Client: The site I'm interested in has a single tryptophan, sitting in a loop beside a glutamate. The target is a bacterial nucleotide pyrophosphohydrolase, or possibly one domain of it: MKVSEYQNLAARTINPELTNNELEKHALFGMVGEIGEIHSIYQKTYQGHRINPEHLKKELGDLLWFISEFCTASEWTMEEIMQMNIDKLKSRYPEGFDTDNSLHRSEEDI

My starting antibody Fv is: VH: QVQLKESGPGLVAPSQSLSITCTVSGFLFIYSFINWVRQPPGKGLEWLGMINFAEYTVYNSALKSRLSISKDNSKSQVFLKMNSLHTDDTARYYCARVYKDYVDYWGQGTTLTVSS VL: DIQMTQSPASLSASVGETVTITCRASGNIDGELAWYQQKQGKSPQLLVYYADNLEDGVPSRFSGSGSGTQYSLKINSLQPEDFGSYYCQHNEDNRLTFGGGTKLEIK

Modelled complex:
Amino acid sequence: MKVSEYQNLAARTINPELTNNELEKHALFGMVGEIGEIHSIYQKTYQGHRINPEHLKKELGDLLWFISEFCTASEWTMEEIMQMNIDKLKSRYPEGFDTDNSLHRSEEDI
Amino acid sequence: QVQLKESGPGLVAPSQSLSITCTVSGFLFIYSFINWVRQPPGKGLEWLGMINFAEYTVYNSALKSRLSISKDNSKSQVFLKMNSLHTDDTARYYCARVYKDYVDYWGQGTTLTVSS
Amino acid sequence: DIQMTQSPASLSASVGETVTITCRASGNIDGELAWYQQKQGKSPQLLVYYADNLEDGVPSRFSGSGSGTQYSLKINSLQPEDFGSYYCQHNEDNRLTFGGGTKLEIK
Repeated sequence: MKVSEYQNLAARTINPELTNNELEKHALFGMVGEIGEIHSIYQKTYQGHRINPEHLKKELGDLLWFISEFCTASEWTMEEIMQMNIDKLKSRYPEGFDTDNSLHRSEEDI
Repeated sequence: QVQLKESGPGLVAPSQSLSITCTVSGFLFIYSFINWVRQPPGKGLEWLGMINFAEYTVYNSALKSRLSISKDNSKSQVFLKMNSLHTDDTARYYCARVYKDYVDYWGQGTTLTVSS
Repeated sequence: DIQMTQSPASLSASVGETVTITCRASGNIDGELAWYQQKQGKSPQLLVYYADNLEDGVPSRFSGSGSGTQYSLKINSLQPEDFGSYYCQHNEDNRLTFGGGTKLEIK
């Protein structure tokens, strides 16, 4: 499934009676709620529960739905948001993840 | 650049129907909130209705029985239809984008004259 | 439905003067109000959103204020290009309500 396809399908389940600002707020509150659900999954491990991967995937899916709702309300594609984040990461980490020193830089500086 | 452009028949006889098309470019039409507003000569702005990303429609209560708004995402077009026209429907008709709950872009408008 | 009552309906002023246009809502709208300018023969243009936020490109001589049911648009040091009609607007549940308008003319 393409990201644009996902966003269009997710939009079919958005409450259509809300205004732009109401949709943005609903999405923000929903994201916080889904992070709470994910937190609760991990909190239950202190009660002896195992993490259920299917449940975790479902909650991550719900989090994505709210991100998609925010993008739709803002008239953004999820693709452009993802691309902006990739462009930022490439600028900050042109050689990939760097824990402060690259192997090439350390060898060259000596 | 955002653009909205209305096109319509210009002159229509009373009791007939109006159809105006708004053609849109420069923004994500599929997710947009498109509204119709009219302005009779020398008078103020009157909101007619809206259609959103879900094809959900809301109409001016006084005109609801005569109005229909629809859209075609493949053509980036919104359609306004109004039945049972009378001379009081003579106005300039605008399509407008509502973003963050306010109109940020207006079309140029198209004039409709209802006259025998 | 919320009704918007705008005053004055007509106003004459000279270049360089300061003018104020008012808008009253029939119920509390919590600052959810916009102002538009319409020059003769042209489409309206957004000036102010959320009562007191200027749209990008709008000169700083325009300012919005108000709360609850009463709102104002102030134009300091009028310029020739500021003459035209002004409208307030509220959005309630995807329904737009416009004030009756204020025609600002050269004295």

Consultant: All structures and binding outcomes here are computed, not measured. H: and L: mark the antibody's heavy and light chains, target residues have no prefix, and numbering is sequential along each chain. Your tryptophan is W76, and H:L28 rests against it and T77. Each step is compared with the parent sequence, meaning the best design so far.

Client: Does the L:D93N variant bind less well than the parent sequence?

Consultant: No, it is predicted to bind about as well. In CDR-L3, L:D93 lies near the similarly charged E22, while asparagine only grazes T19. Removing that repulsion seems to buy little, so the parent stays.

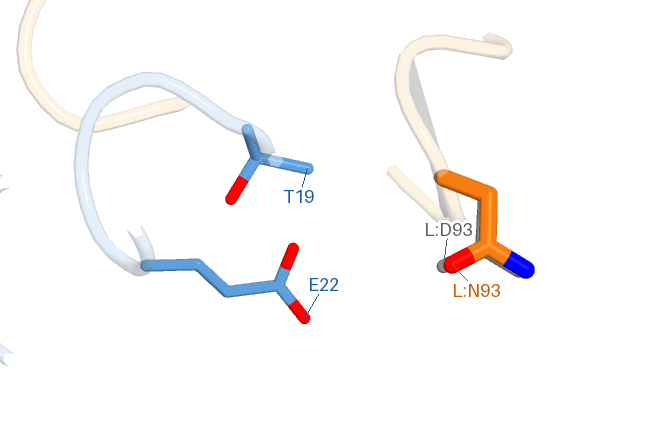
L:D93N is shown with T19 and E22, with the old side chain in gray, the new one in orange and target residues in blue. Dashes in these pictures mark polar contacts in a single prediction; the description keeps to bonds found in a majority of the models.

Client: Would H:F33R with H:D101E change binding?

Consultant: No, the prediction is essentially unchanged. In CDR-H1, phenylalanine lies against N20 and L23; arginine gives up L23 but hydrogen-bonds to N20 and the L18 backbone. In CDR-H3, glutamate keeps aspartate's bonds to T19 and N21 but loses the N20 backbone. The H:R97 salt bridge to E75 also goes. Gains and losses may cancel, and neither mutation is kept.

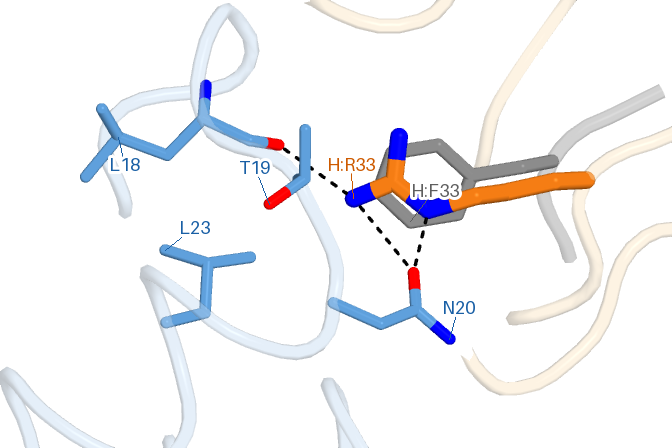
H:F33R is shown with L18, T19, N20 and L23.

Client: Would you expect H:F53N with H:Y99L to destabilise the complex?

Consultant: No, predicted stability stays about the same. H:F53, in CDR-H2, nestles against I14, L23 and T72, whereas asparagine just brushes T72. In CDR-H3, leucine still covers S74 and E75 without tyrosine's backbone hydrogen bond. New contacts elsewhere, including H:A54 on P16, may compensate. The parent stands.

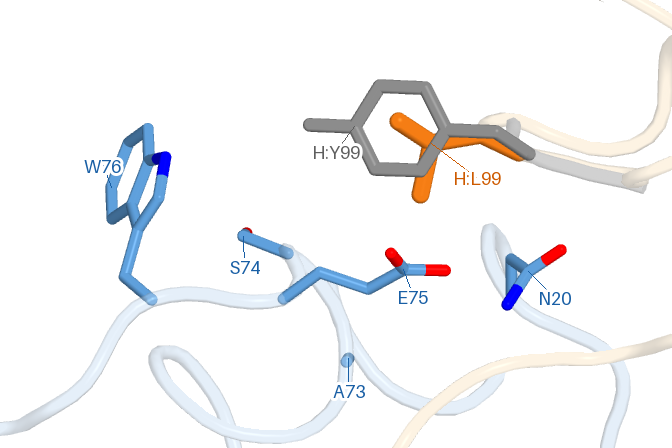
H:Y99L is shown with N20, A73, S74, E75 and W76.

Client: Suppose someone swaps in H:Y56L and H:D101L. Is that an upgrade?

Consultant: No, a large predicted downgrade, with no reliable binding arrangement. In the parent, H:Y56 of CDR-H2 lies on P16 and E17, and H:D101 hydrogen-bonds along T19, N20 and N21. Leucine cannot make those side-chain bonds, a plausible cost, though either mutation could be responsible.

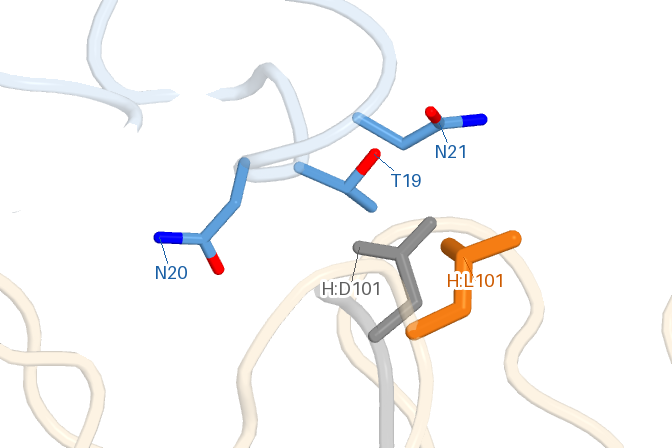
H:D101L is shown with T19, N20 and N21.

Client: Does H:F53I alone bind less well?

Consultant: Yes, far less well in the prediction, and the antibody cannot be placed with confidence. Isoleucine is hydrophobic but branches next to the backbone, which may suit the I14, L23 and T72 patch poorly. Lost packing alone cannot explain it, since the asparagine variant gives up most of that too.

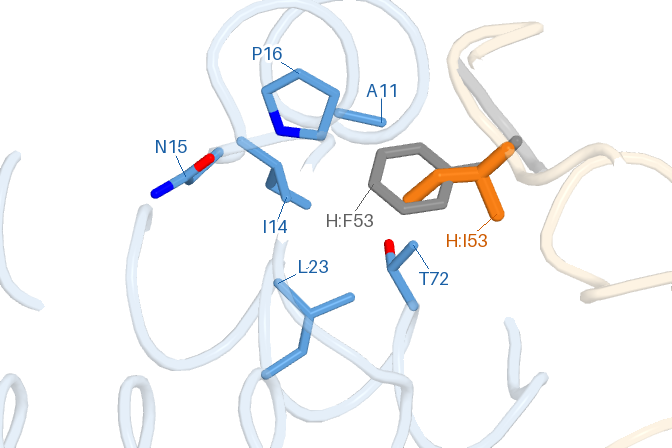
H:F53I is shown with A11, I14, N15, P16, L23 and T72.

Client: Would H:R97K make any difference?

Consultant: Yes, binding is predicted to be stronger, and this becomes the parent sequence. Both arginine and lysine reach from CDR-H3 to form a salt bridge with E75, while H:D101 now loses its bonds to T19 and the N20 backbone. The slimmer lysine may fit more easily, but the contacts do not explain the gain.

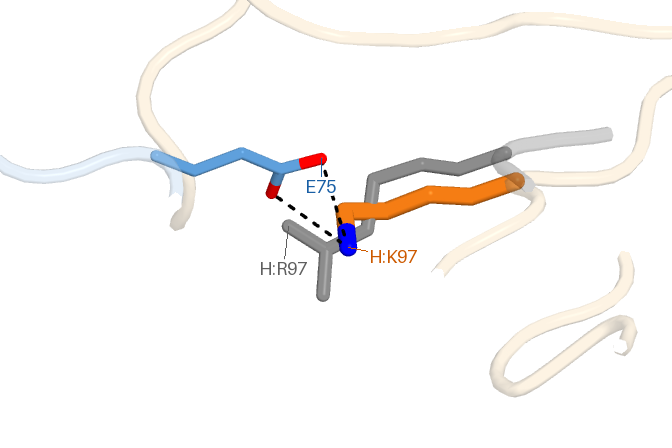
H:R97K is shown with E75.

Client: Would you expect H:Y31I with H:A54T to destabilise the complex?

Consultant: Yes, it is predicted to be much less stable, with no trustworthy arrangement. H:Y31, in CDR-H1, leans on Q7 and T72 and hydrogen-bonds to N8, while H:A54, in CDR-H2, touches P16. Both replacements branch near the backbone and might crowd these spots, but their effects cannot be separated.

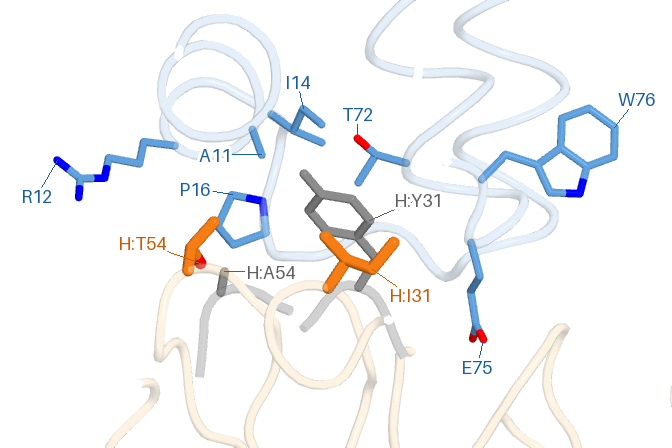
H:Y31I and H:A54T are shown with A11, R12, I14, P16, T72, E75 and W76.

Client: Is H:S32I an upgrade?

Consultant: No, the prediction is more of a wash. This CDR-H1 serine hardly reaches E75; isoleucine settles against it, and H:Y31 gains a hydrogen bond to Q7. Hydrophobic contact with a charged residue may be worth little, and serine stays.

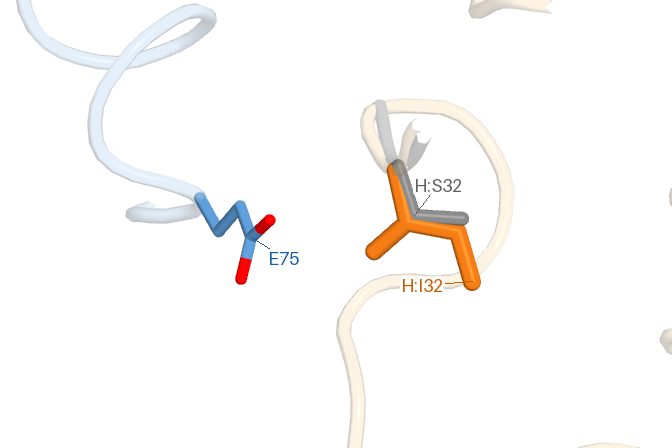
H:S32I is shown with E75.

Client: Does the variant with H:L28N, H:Y31T and H:A54I bind less well?

Consultant: Yes, predicted binding is far poorer, and its placement is uncertain. A polar residue replaces the CDR-H1 leucine lying along E75, W76 and T77. Threonine lacks tyrosine's reach toward N8, and isoleucine adds bulk beside P16. Any of these could contribute.

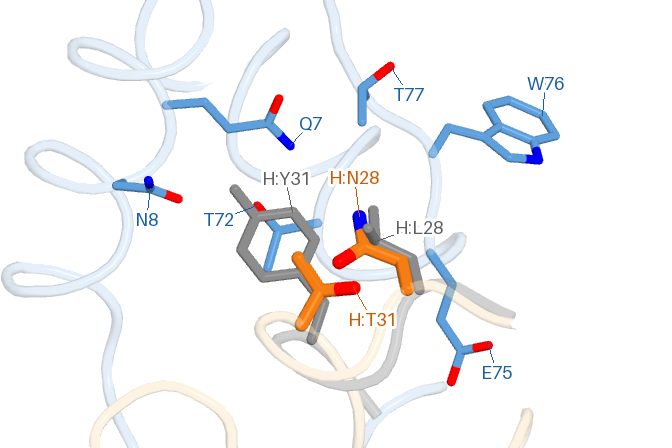
H:Y31T and H:L28N are shown with Q7, N8, T72, E75, W76 and T77.

Client: Would H:Y99F with L:D52S change binding?

Consultant: Yes, it is predicted to strengthen, and both join the parent sequence. Tyrosine's hydroxyl makes no hydrogen bond to the target in the outgoing parent, and phenylalanine keeps the packing on S74 and E75. H:D101 regains its bonds to T19 and the N20 backbone. Position L:52, in CDR-L2, has no lasting contact either way, though shedding negative charge might help against an acidic site. Neither mutation can take the credit alone.

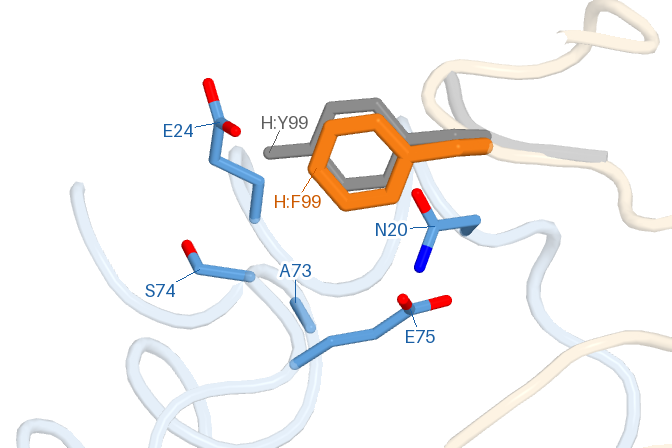
H:Y99F is shown with N20, E24, A73, S74 and E75.

Client: Would you expect H:F53M with H:D101N to destabilise the complex?

Consultant: Yes, the computed complex is less stable. Methionine keeps I14 but loses L23. Asparagine only skims T19, N20 and N21, where aspartate makes hydrogen bonds. A carboxylate may be the better acceptor there, although both changes could matter.

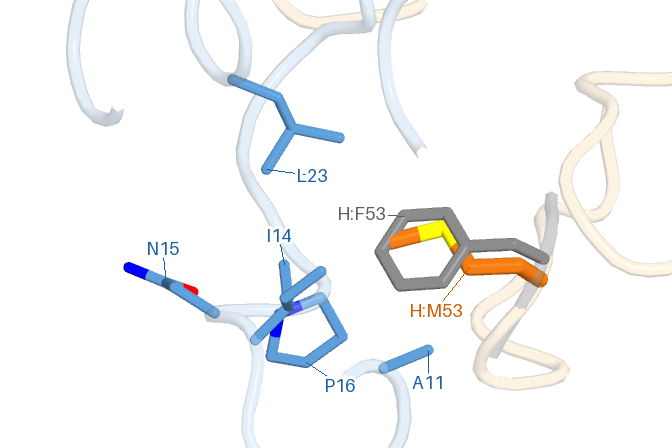
H:F53M is shown with A11, I14, N15, P16 and L23.

Client: Suppose H:Y56V, H:K100I and L:Y50V go in together. Is that an upgrade?

Consultant: No, a steep predicted downgrade, without a dependable model of the complex. Isoleucine cannot reproduce the salt bridge from H:K100, in CDR-H3, to E24. Valine also removes the ring lying on P16 and E17. L:Y50, in CDR-L2, only grazes N21, so I suspect the heavy-chain changes more, without proof.

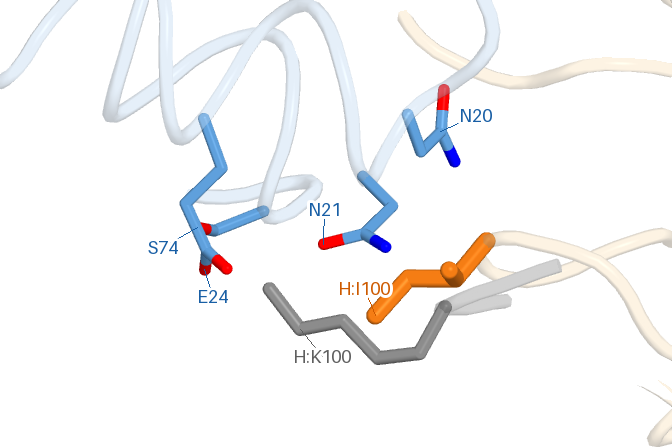
H:K100I is shown with N20, N21, E24 and S74.

Client: Does the variant with H:A54K, H:Y102R and L:N91H bind less well?

Consultant: No, it is predicted to bind better, and all three enter the parent sequence. Where alanine touches only P16, lysine lies along R12, I14 and P16 and hydrogen-bonds to the backbones of A11, R12 and I14. Its amine plausibly suits the carbonyls exposed at that helix end. In CDR-L3, L:H91 reaches T19, a contact asparagine lacks. Position H:102, in CDR-H3, has no persistent contact before or after. Lysine offers the clearest explanation, but its effect is not isolated.

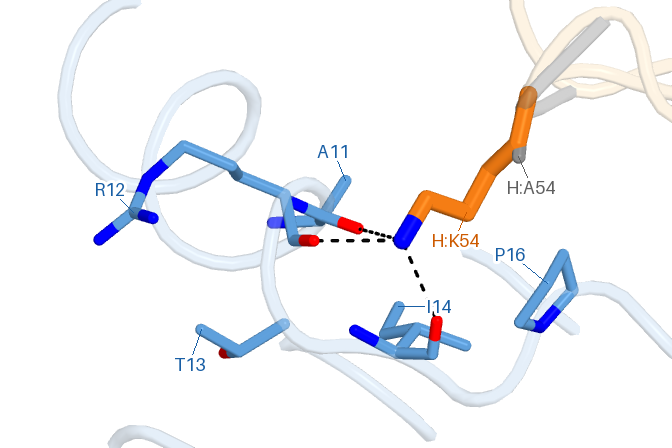
H:A54K is shown with A11, R12, T13, I14 and P16.

Client: Would H:F33L make any difference?

Consultant: Yes, predicted binding is much weaker. Phenylalanine now rests on T19 and N20, whereas leucine scarcely meets N20 and E75. Since arginine is tolerated in an earlier pair, reach to this stretch may matter more than hydrophobicity.

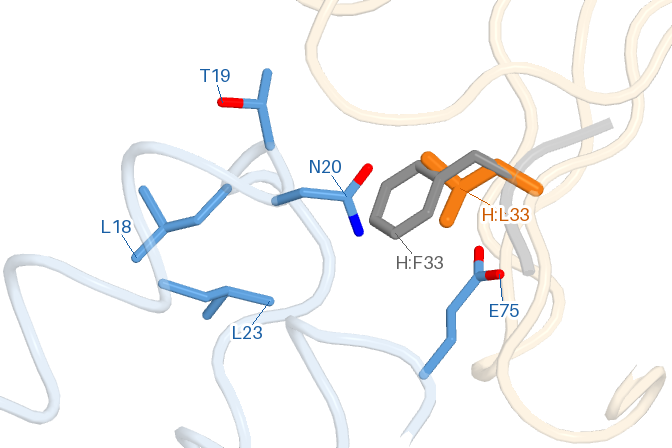
H:F33L is shown with L18, T19, N20, L23 and E75.

Client: Would you expect H:Y31L with H:F53L to destabilise the complex?

Consultant: No, modelled stability is about level, so the parent stays. H:L31 keeps T72 and adds E75 but gives up Q7 and N8. H:L53 loses I14 and L23, retaining a faint touch on T72. The contacts do not explain this tolerance, but neither ring appears indispensable. Leucine branches farther from the backbone than isoleucine or threonine, which may help.

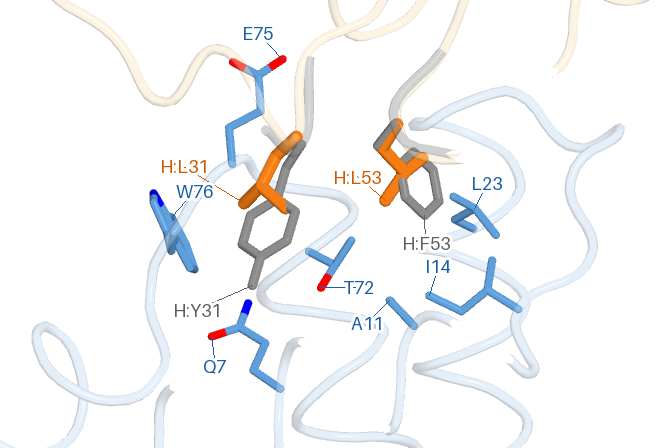
H:Y31L and H:F53L are shown with Q7, A11, I14, L23, T72, E75 and W76.

Client: Is H:Y31I with H:K100F an upgrade?

Consultant: No, a large predicted downgrade, with no convincing placement. The parent's lysine runs along N20 and N21 and pairs with E24, a charge pairing phenylalanine cannot supply. Isoleucine also cannot make tyrosine's bond to N8. Because H:Y31I appears in another weak variant, the loss cannot be pinned on H:K100F.

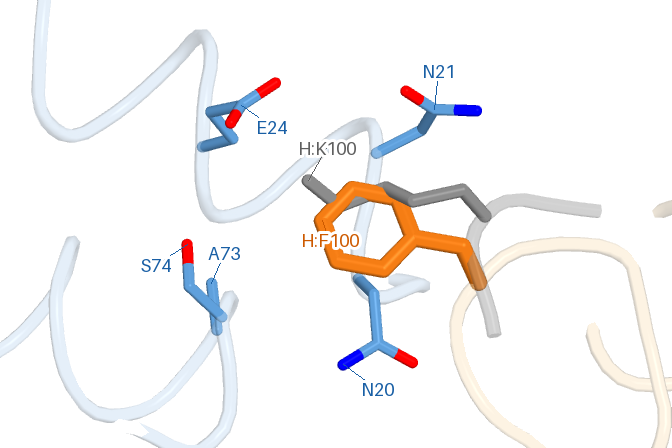
H:K100F is shown with N20, N21, E24, A73 and S74.

Client: Does H:F99A bind less well?

Consultant: Yes, it is predicted to bind less well. Alanine loses the packing on S74 and E75, making only glancing contact with N20 and E75, and H:K100 no longer packs against N20. Tyrosine, leucine and phenylalanine all cover this spot, so bulk seems useful.

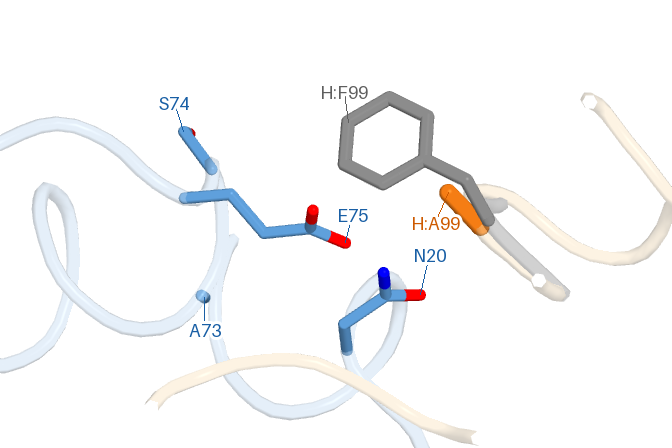
H:F99A is shown with N20, A73, S74 and E75.

Client: Which design comes out best overall?

Consultant: The one carrying H:A54K, H:R97K, H:Y99F, H:Y102R, L:D52S and L:N91H. It is predicted to bind far better than the start, with a confidently modelled interface. Its sequence is: VH: QVQLKESGPGLVAPSQSLSITCTVSGFLFIYSFINWVRQPPGKGLEWLGMINFKEYTVYNSALKSRLSISKDNSKSQVFLKMNSLHTDDTARYYCAKVFKDRVDYWGQGTTLTVSS VL: DIQMTQSPASLSASVGETVTITCRASGNIDGELAWYQQKQGKSPQLLVYYASNLEDGVPSRFSGSGSGTQYSLKINSLQPEDFGSYYCQHHEDNRLTFGGGTKLEIK

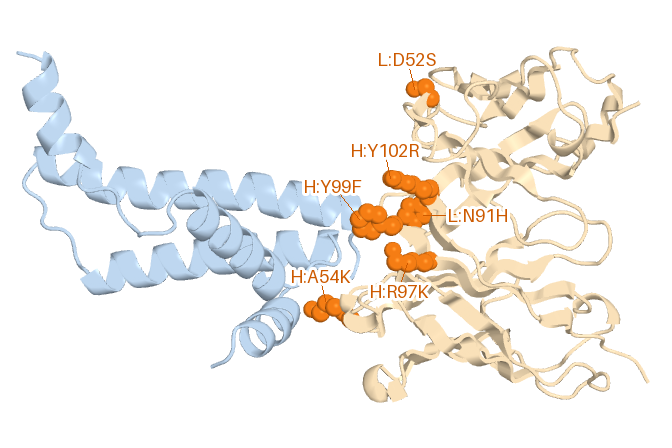
The whole final complex is shown with the target in pale blue, the binder in pale orange and side chains that differ from the start as orange spheres.

Client: So what does this target want from a binder?

Consultant: The predictions favor positive charge facing its glutamates, with H:K97 at E75 and H:K100 at E24, and a long hydrogen-bond donor, H:K54, at the backbone from A11 to I14. They favor a carboxylate at H:101 beside N21, a far-reaching side chain at H:33 over T19 and N20, and hydrophobic bulk at H:99 over S74 and E75. H:L28 on W76, H:Y31 by N8, H:F53 on I14, L23 and T72, and H:Y56 on P16 round out the main contacts, though leucines at H:31 and H:53 are tolerated together.

The clearest mutations to avoid are H:F53I, H:F33L and H:F99A, each unfavorable alone. With less certainty, since these appear only in combinations, the predictions also disfavor isoleucine or threonine at H:31 and H:54, smaller aliphatic residues at H:56, asparagine at H:28, and removing the charge at H:100 or H:101.